# Reading the interface between a minibinder and an insect nuclease-family protein

The target is a DNA/RNA non-specific endonuclease/pyrophosphatase/phosphodiesterase domain-containing protein from Polyneoptera: MNSAPQWQTFNGGNWNTLEDNVRRYARDKAVDLVVYTGTYGITTLPNARGVEKELYLYVDENNNNAMPIPKLFWKVVYNPLSQAATVFIGVNNPYITSLKNDYQLCNDVSSKVSWLTWDKNSQKKGFSYACEFADFRKSVPAMPALTVKSLLI

The starting design is a 71-residue minibinder: MIVAEYIDRNGRERAFFVLDDDGRFGRATVTPSRSASDRPDEIVRAALRKFRREFGDAARRVPIDVRIEDD

Computed backbone of the complex, before any changes:
Amino acid sequence: MNSAPQWQTFNGGNWNTLEDNVRRYARDKAVDLVVYTGTYGITTLPNARGVEKELYLYVDENNNNAMPIPKLFWKVVYNPLSQAATVFIGVNNPYITSLKNDYQLCNDVSSKVSWLTWDKNSQKKGFSYACEFADFRKSVPAMPALTVKSLLI
Amino acid sequence: MIVAEYIDRNGRERAFFVLDDDGRFGRATVTPSRSASDRPDEIVRAALRKFRREFGDAARRVPIDVRIEDD
Repeated sequence: MNSAPQWQTFNGGNWNTLEDNVRRYARDKAVDLVVYTGTYGITTLPNARGVEKELYLYVDENNNNAMPIPKLFWKVVYNPLSQAATVFIGVNNPYITSLKNDYQLCNDVSSKVSWLTWDKNSQKKGFSYACEFADFRKSVPAMPALTVKSLLI
Repeated sequence: MIVAEYIDRNGRERAFFVLDDDGRFGRATVTPSRSASDRPDEIVRAALRKFRREFGDAARRVPIDVRIEDD
């Protein structure tokens, strides 16, 4: 369930690195963590005329687009005792060659998160960044409200 | 769809749950350690108490599957 096949087809080696780093953090710091995972938006690619089109896995029996391909994956990593959280964002578009502003939900704080070993600017591994929770939640209000007092560093 | 995982201090997943549209838990799987006690009923009870403490009233009526696992 937590390793469903659709998550394993996400082409971002940084996402696997993040998951390993989170488990290592819990172990090294001897803390319990709650990790919320979700998606944001729909990935687009230009058609033959250069017009950006939303991508779906298939068209259903009523000729409607079905199963949108997420633009971004996100994880909120939360320590409920210290009330520290950091949000991690992974770009789910292997065809972009640089991280564009329309993929950024927040000011990137990944430079403050010293325990990550990902290669955030790698197109091959998936462009990635980190957010403060409150900044992130402005764009993703479906994420449950949490009391957050600091970054998880 | 939002899912959540509880990762313990040994880096092990001890609970997995799916949130509904209201941010409440629709279902959960809790995987306590076999080494927590030599009594299986105590392991289950402690795991459910910990889950409810962390997630409050949202966890109160959630279908919970408990799977005791080795560390």

The site centres on the target's strand from Leu33 to Thr39, which pairs backbone to backbone with the binder's first strand. Nearby on the target lie a helix bearing Val22 and Arg23, a loop bearing Asp32, and Trp74, Tyr78, Pro80 and Pro144.

Every structure and binding effect here is computed, not measured. Each mutant carries substitutions in the binder and is compared with the running best, initially the starting design.

## The binder's first loop and its surroundings

Q: Is the D8V, R12A mutant predicted to bind more strongly?

A: No, it appears to bind far more weakly, with no reliable pose. Both original loop residues only graze the target, so lost contacts explain little. They may instead support the loop's shape.

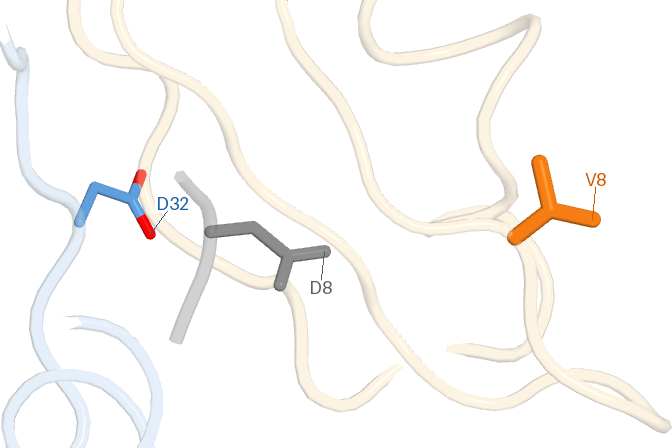
D8V beside target Asp32, with the old side chain gray, the new one orange and target residues blue. Here and below, any dashes link polar atoms that lie close in one sampled model; only those that persist from model to model count as bonds in the text.

Q: True or false: G11D with F55M makes a weaker binder.

A: True, it is predicted to be much weaker, and no convincing pose emerges. Originally, the Gly11 backbone hydrogen-bonds to target Arg23 and Phe55 rests on target Val34. Losing either glycine's flexibility or the aromatic ring could be responsible.

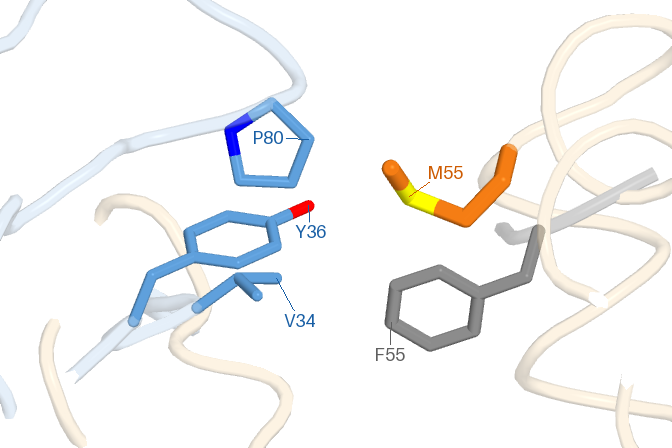
F55M with target Val34, Tyr36 and Pro80.

Q: If the binder carries E13F and F17A, does binding get stronger?

A: Yes, in the prediction, and this becomes the running best. Position 13 gives up a salt bridge to target Arg23, and neither new residue holds a steady contact. Binder Ile7 gains packing against target Leu33, so the benefit may be indirect.

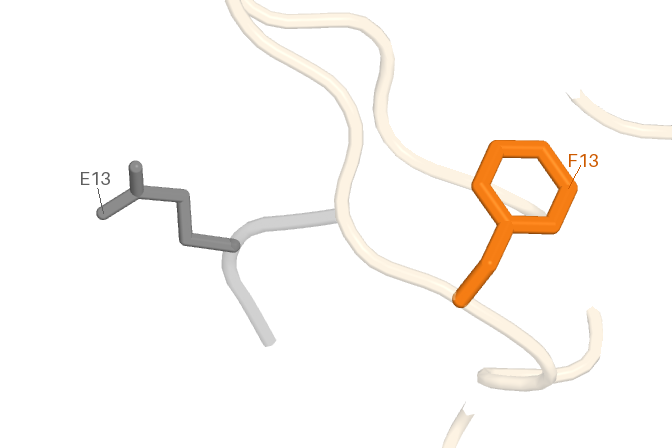
E13F, with no target residue near enough to draw.

## The first strand and the helix

Q: Does I7M with E54F strengthen or weaken the complex?

A: It strengthens the modelled complex, and both are carried forward. Ile7 lies against target Leu33 and Val35, whereas the longer, flexible Met7 reaches Val22 and Arg23 while keeping Leu33. On the binder's helix, Phe54 adds target Tyr78 to the glutamate's contacts with Val34 and Pro80. Either gain in nonpolar packing could help.

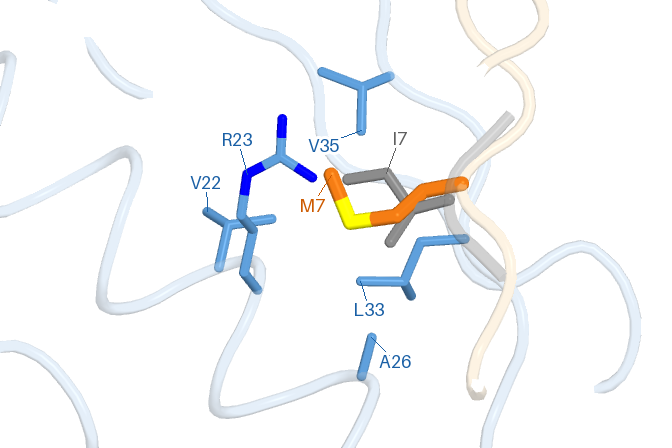
I7M among target Val22, Arg23, Leu33 and Val35.

Q: Could you say whether Y6F with M7I is favourable for binding?

A: It is predicted to be unfavourable. Phe6 still sits against target Asp32 and Val34 but lacks the hydroxyl to hydrogen-bond with Asp32. Ile7 withdraws from the target's helix, so there are two plausible causes.

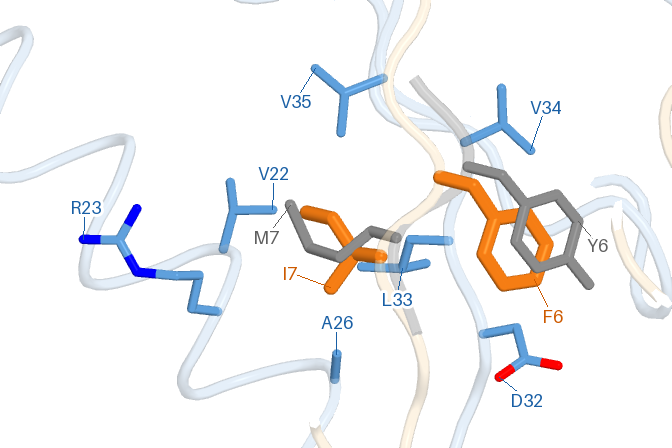
M7I and Y6F with target Val22, Arg23, Asp32 and Val34.

Q: With M1N and K50N, is binding tightened or loosened?

A: Loosened, by the look of the prediction. Position 1 only brushes the target either way. Lys50, however, forms a salt bridge with target Asp32 that the shorter, neutral asparagine cannot, making it the likelier cause.

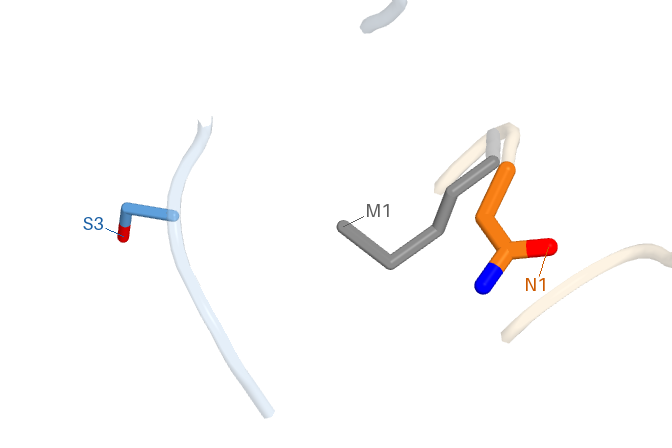
M1N near target Ser3.

Q: Is the M7F, F55Y mutant predicted to bind more strongly?

A: No, far more weakly. Phe7 touches target Arg23 and Val35 but loses Val22 and Leu33, perhaps because a rigid ring cannot follow methionine's path. Tyr55 keeps target Val34 but loses the Tyr36 contact that Phe55 makes in the running best.

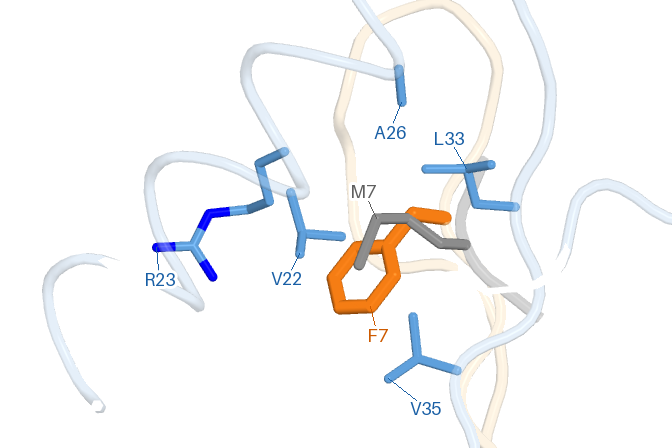
M7F among target Val22, Arg23, Leu33 and Val35.

Q: True or false: V3I with Y6F makes a weaker binder.

A: True, computed binding weakens. Position 3 keeps its backbone bond to target Thr37. Phe6 again loses the hydrogen bond to target Asp32, and binder Arg9 loses its salt bridge there too, suggesting that the tyrosine hydroxyl helps organise this polar cluster.

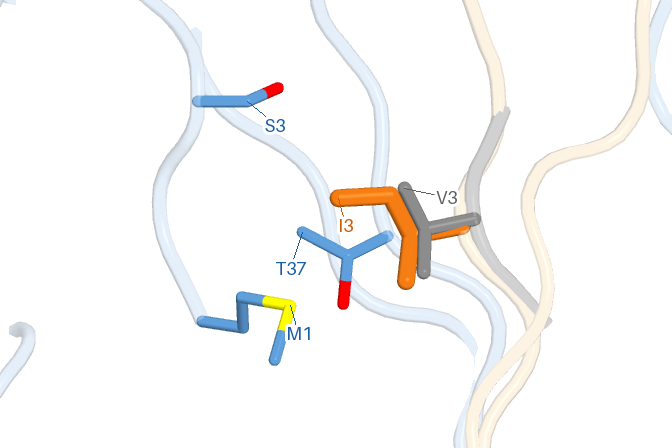
V3I near target Met1, Ser3 and Thr37.

Q: If the binder carries R9L and R14L, does binding get stronger?

A: No, it is expected to weaken instead. Leu9 preserves packing on target Ala30 and Val31 and the backbone bond to Asp32, but cannot make the salt bridge. Leu14 removes a positive charge near target Arg23, which apparently does not compensate.

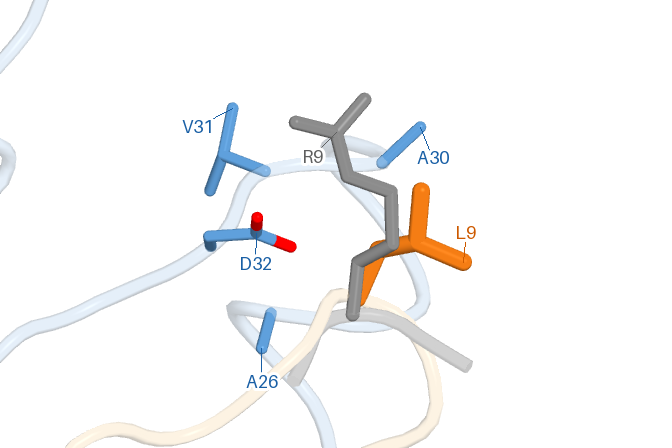
R9L with target Ala30, Val31 and Asp32.

Q: Does A4P with F55M strengthen or weaken the complex?

A: It greatly weakens the modelled complex. Pro4 touches target Tyr36 as alanine does, but proline lacks a backbone NH and suits strands poorly. Met55 loses phenylalanine's hold on target Val34 and Tyr36. Both could contribute.

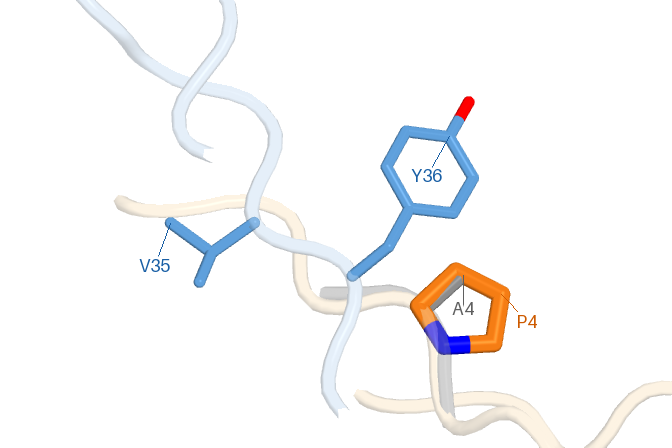
A4P beside target Val35 and Tyr36.

## The binder's body and its contact face

Q: Could you say whether P40R with I64V is favourable for binding?

A: Yes, it is predicted to be favourable, and both join the running best. Position 40 in the helix and position 64 in the fourth strand have no steady target contact before or after, so the interface offers no explanation.

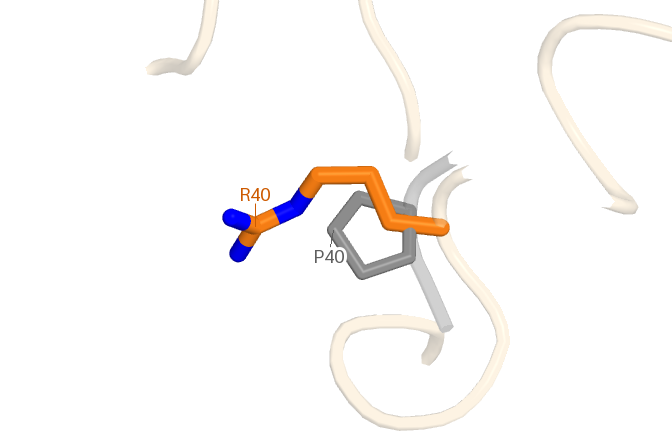
P40R, with no target residue close enough to show.

Q: With E5F and L19V, is binding tightened or loosened?

A: Much loosened in the model, and the pose shifts. Phe5 keeps the backbone bond to target Val35 and adds packing on Trp7 and Thr37. The shorter Val19 retains target Pro144 but loses Tyr36. New contacts may be worth little if they displace the binder.

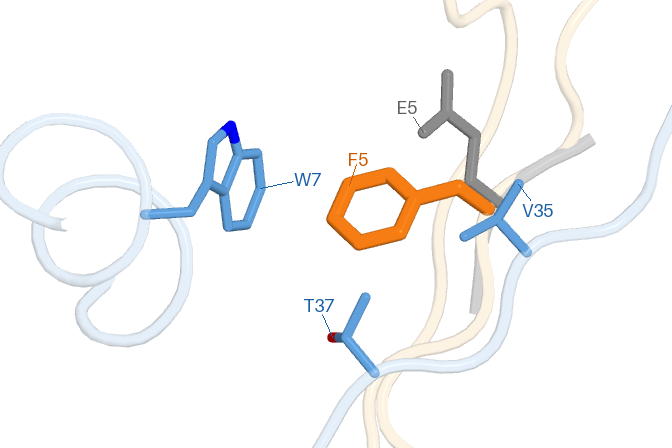
E5F with target Trp7, Val35 and Thr37.

Q: Is the T31V, R61G mutant predicted to bind more strongly?

A: Yes, it appears to, and it becomes the running best. Neither position, in the binder's third strand and a later loop, touches the target steadily in either form. An effect on the binder's own fold is possible, but the contacts do not settle it.

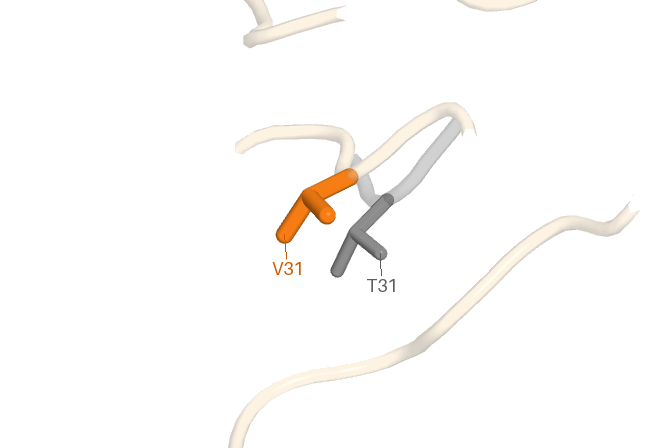
T31V, with no target residue within drawing range.

Q: True or false: I2M with V3N makes a weaker binder.

A: True, according to the prediction. Met2 keeps target Trp74 and Ala142 but trades Tyr36 for Met143 and Pro144. Asn3 retains the backbone bond to target Thr37, though asparagine favours strands less than valine does. Either change might unsettle this end of the pairing.

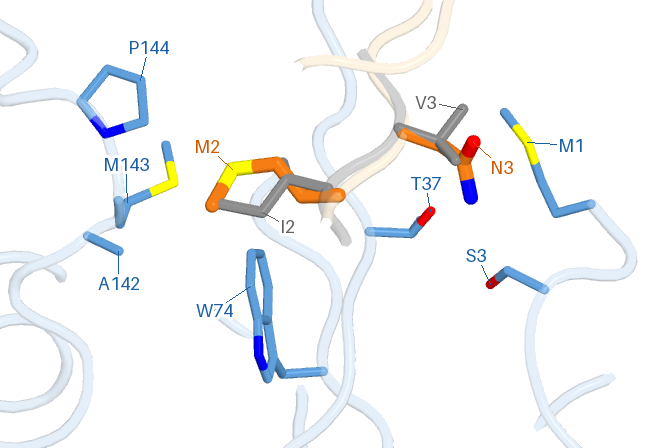
I2M and V3N with target Thr37, Trp74, Ala142, Met143 and Pro144.

Q: If the binder carries V3T and D57E, does binding get stronger?

A: No, predicted binding weakens sharply. Thr3 still bonds to the backbone of target Thr37, and loop position 57 makes no steady contact either way. Elsewhere, binder Ile2 loses target Tyr36 and binder Tyr6 loses target Val34, but why such mild substitutions cost so much is unclear.

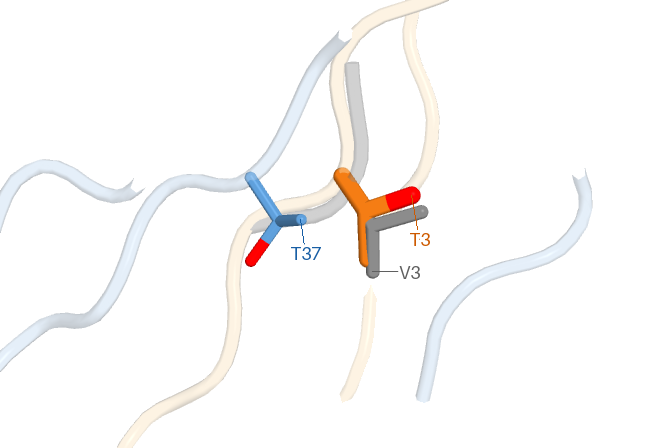
V3T beside target Thr37.

Q: Does P32I with F54A strengthen or weaken the complex?

A: Neither, in the model, and the running best stays. Binder position 32 has no steady contact in either form. Ala54 gives up target Tyr78 and Pro80 and merely grazes Val34, so the ring seems dispensable, unless Ile32 offsets its loss.

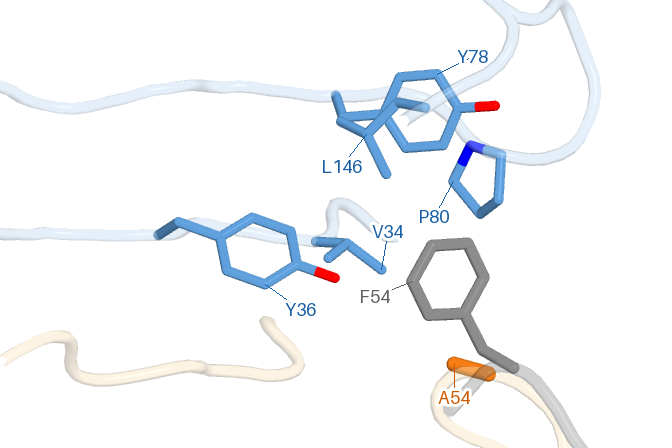
F54A with target Val34, Tyr78 and Pro80.

Q: Could you say whether I2M with E5L is favourable for binding?

A: It is predicted to be highly unfavourable, leaving no trustworthy pose. In the running best, Ile2 nestles against target Tyr36, Trp74 and Ala142, and Glu5 pairs with the backbone of target Val35. Both positions have fared badly in earlier mutants, so blame cannot be assigned.

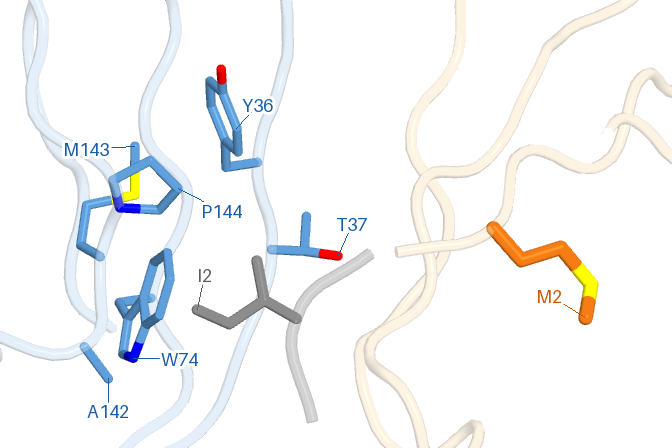
I2M with target Tyr36, Trp74 and Ala142.

Q: With Y6L and M7I, is binding tightened or loosened?

A: Loosened, by the look of the model. Leu6 loses the hydrogen bond to target Asp32 and the packing on Val34. Ile7 keeps its backbone bond to target Leu33 but again falls short of Val22 and Arg23.

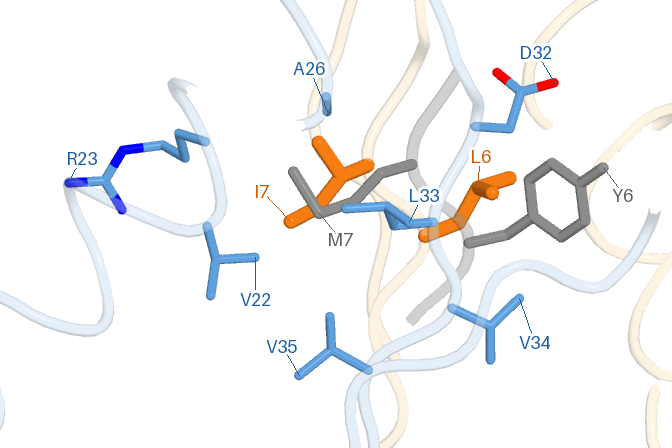
M7I and Y6L with target Val22, Arg23, Asp32, Leu33 and Val34.

Q: Is the A4Y, E5L mutant predicted to bind more strongly?

A: No, far more weakly, with no dependable pose. Tyrosine may be too bulky where Ala4 meets target Tyr36, and Leu5 again puts a hydrophobic side chain in place of glutamate.

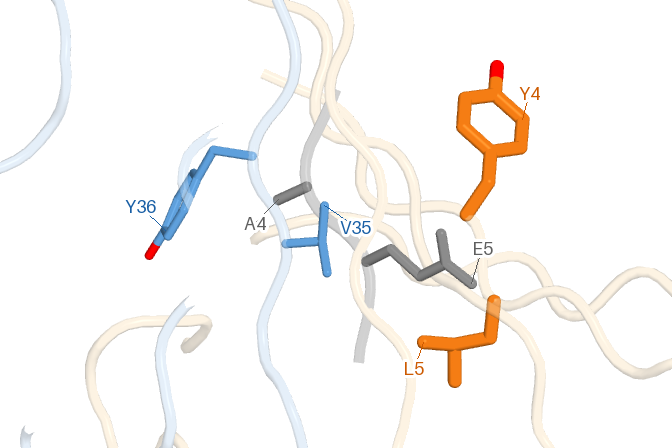
E5L and A4Y beside target Val35 and Tyr36.

## What this target wants

The best design, predicted with a confident interface to bind far better than the start, carries I7M, E13F, F17A, T31V, P40R, E54F, R61G and I64V: MIVAEYMDRNGRFRAFAVLDDDGRFGRATVVPSRSASDRRDEIVRAALRKFRRFFGDAARGVPVDVRIEDD

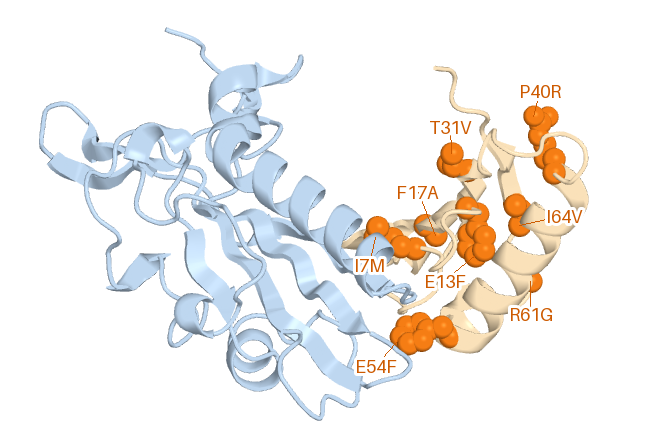
The final complex, with the target pale blue, the binder pale orange and side chains that differ from the start as orange spheres.

Because substitutions come in pairs, individual roles remain inferences. The predictions favor a binder strand whose positions 3, 5 and 7 pair with target Thr37, Val35 and Leu33. Along it, they favor branched, nonpolar Ile2 against target Tyr36 and Trp74, valine at 3, small Ala4, polar Glu5, and flexible Met7 reaching the target's helix.

They also favor surrounding target Asp32 with the hydroxyl of binder Tyr6 and the positive charges of Arg9 and Lys50, while binder Phe55 covers target Val34 and Tyr36. Position 54 appears more tolerant, and changes away from the interface can help.

The predictions argue against proline or bulk at binder position 4, hydrophobic residues at 5, replacing Phe55, removing the partners of target Asp32, and disturbing the loop around binder Asp8 and Gly11.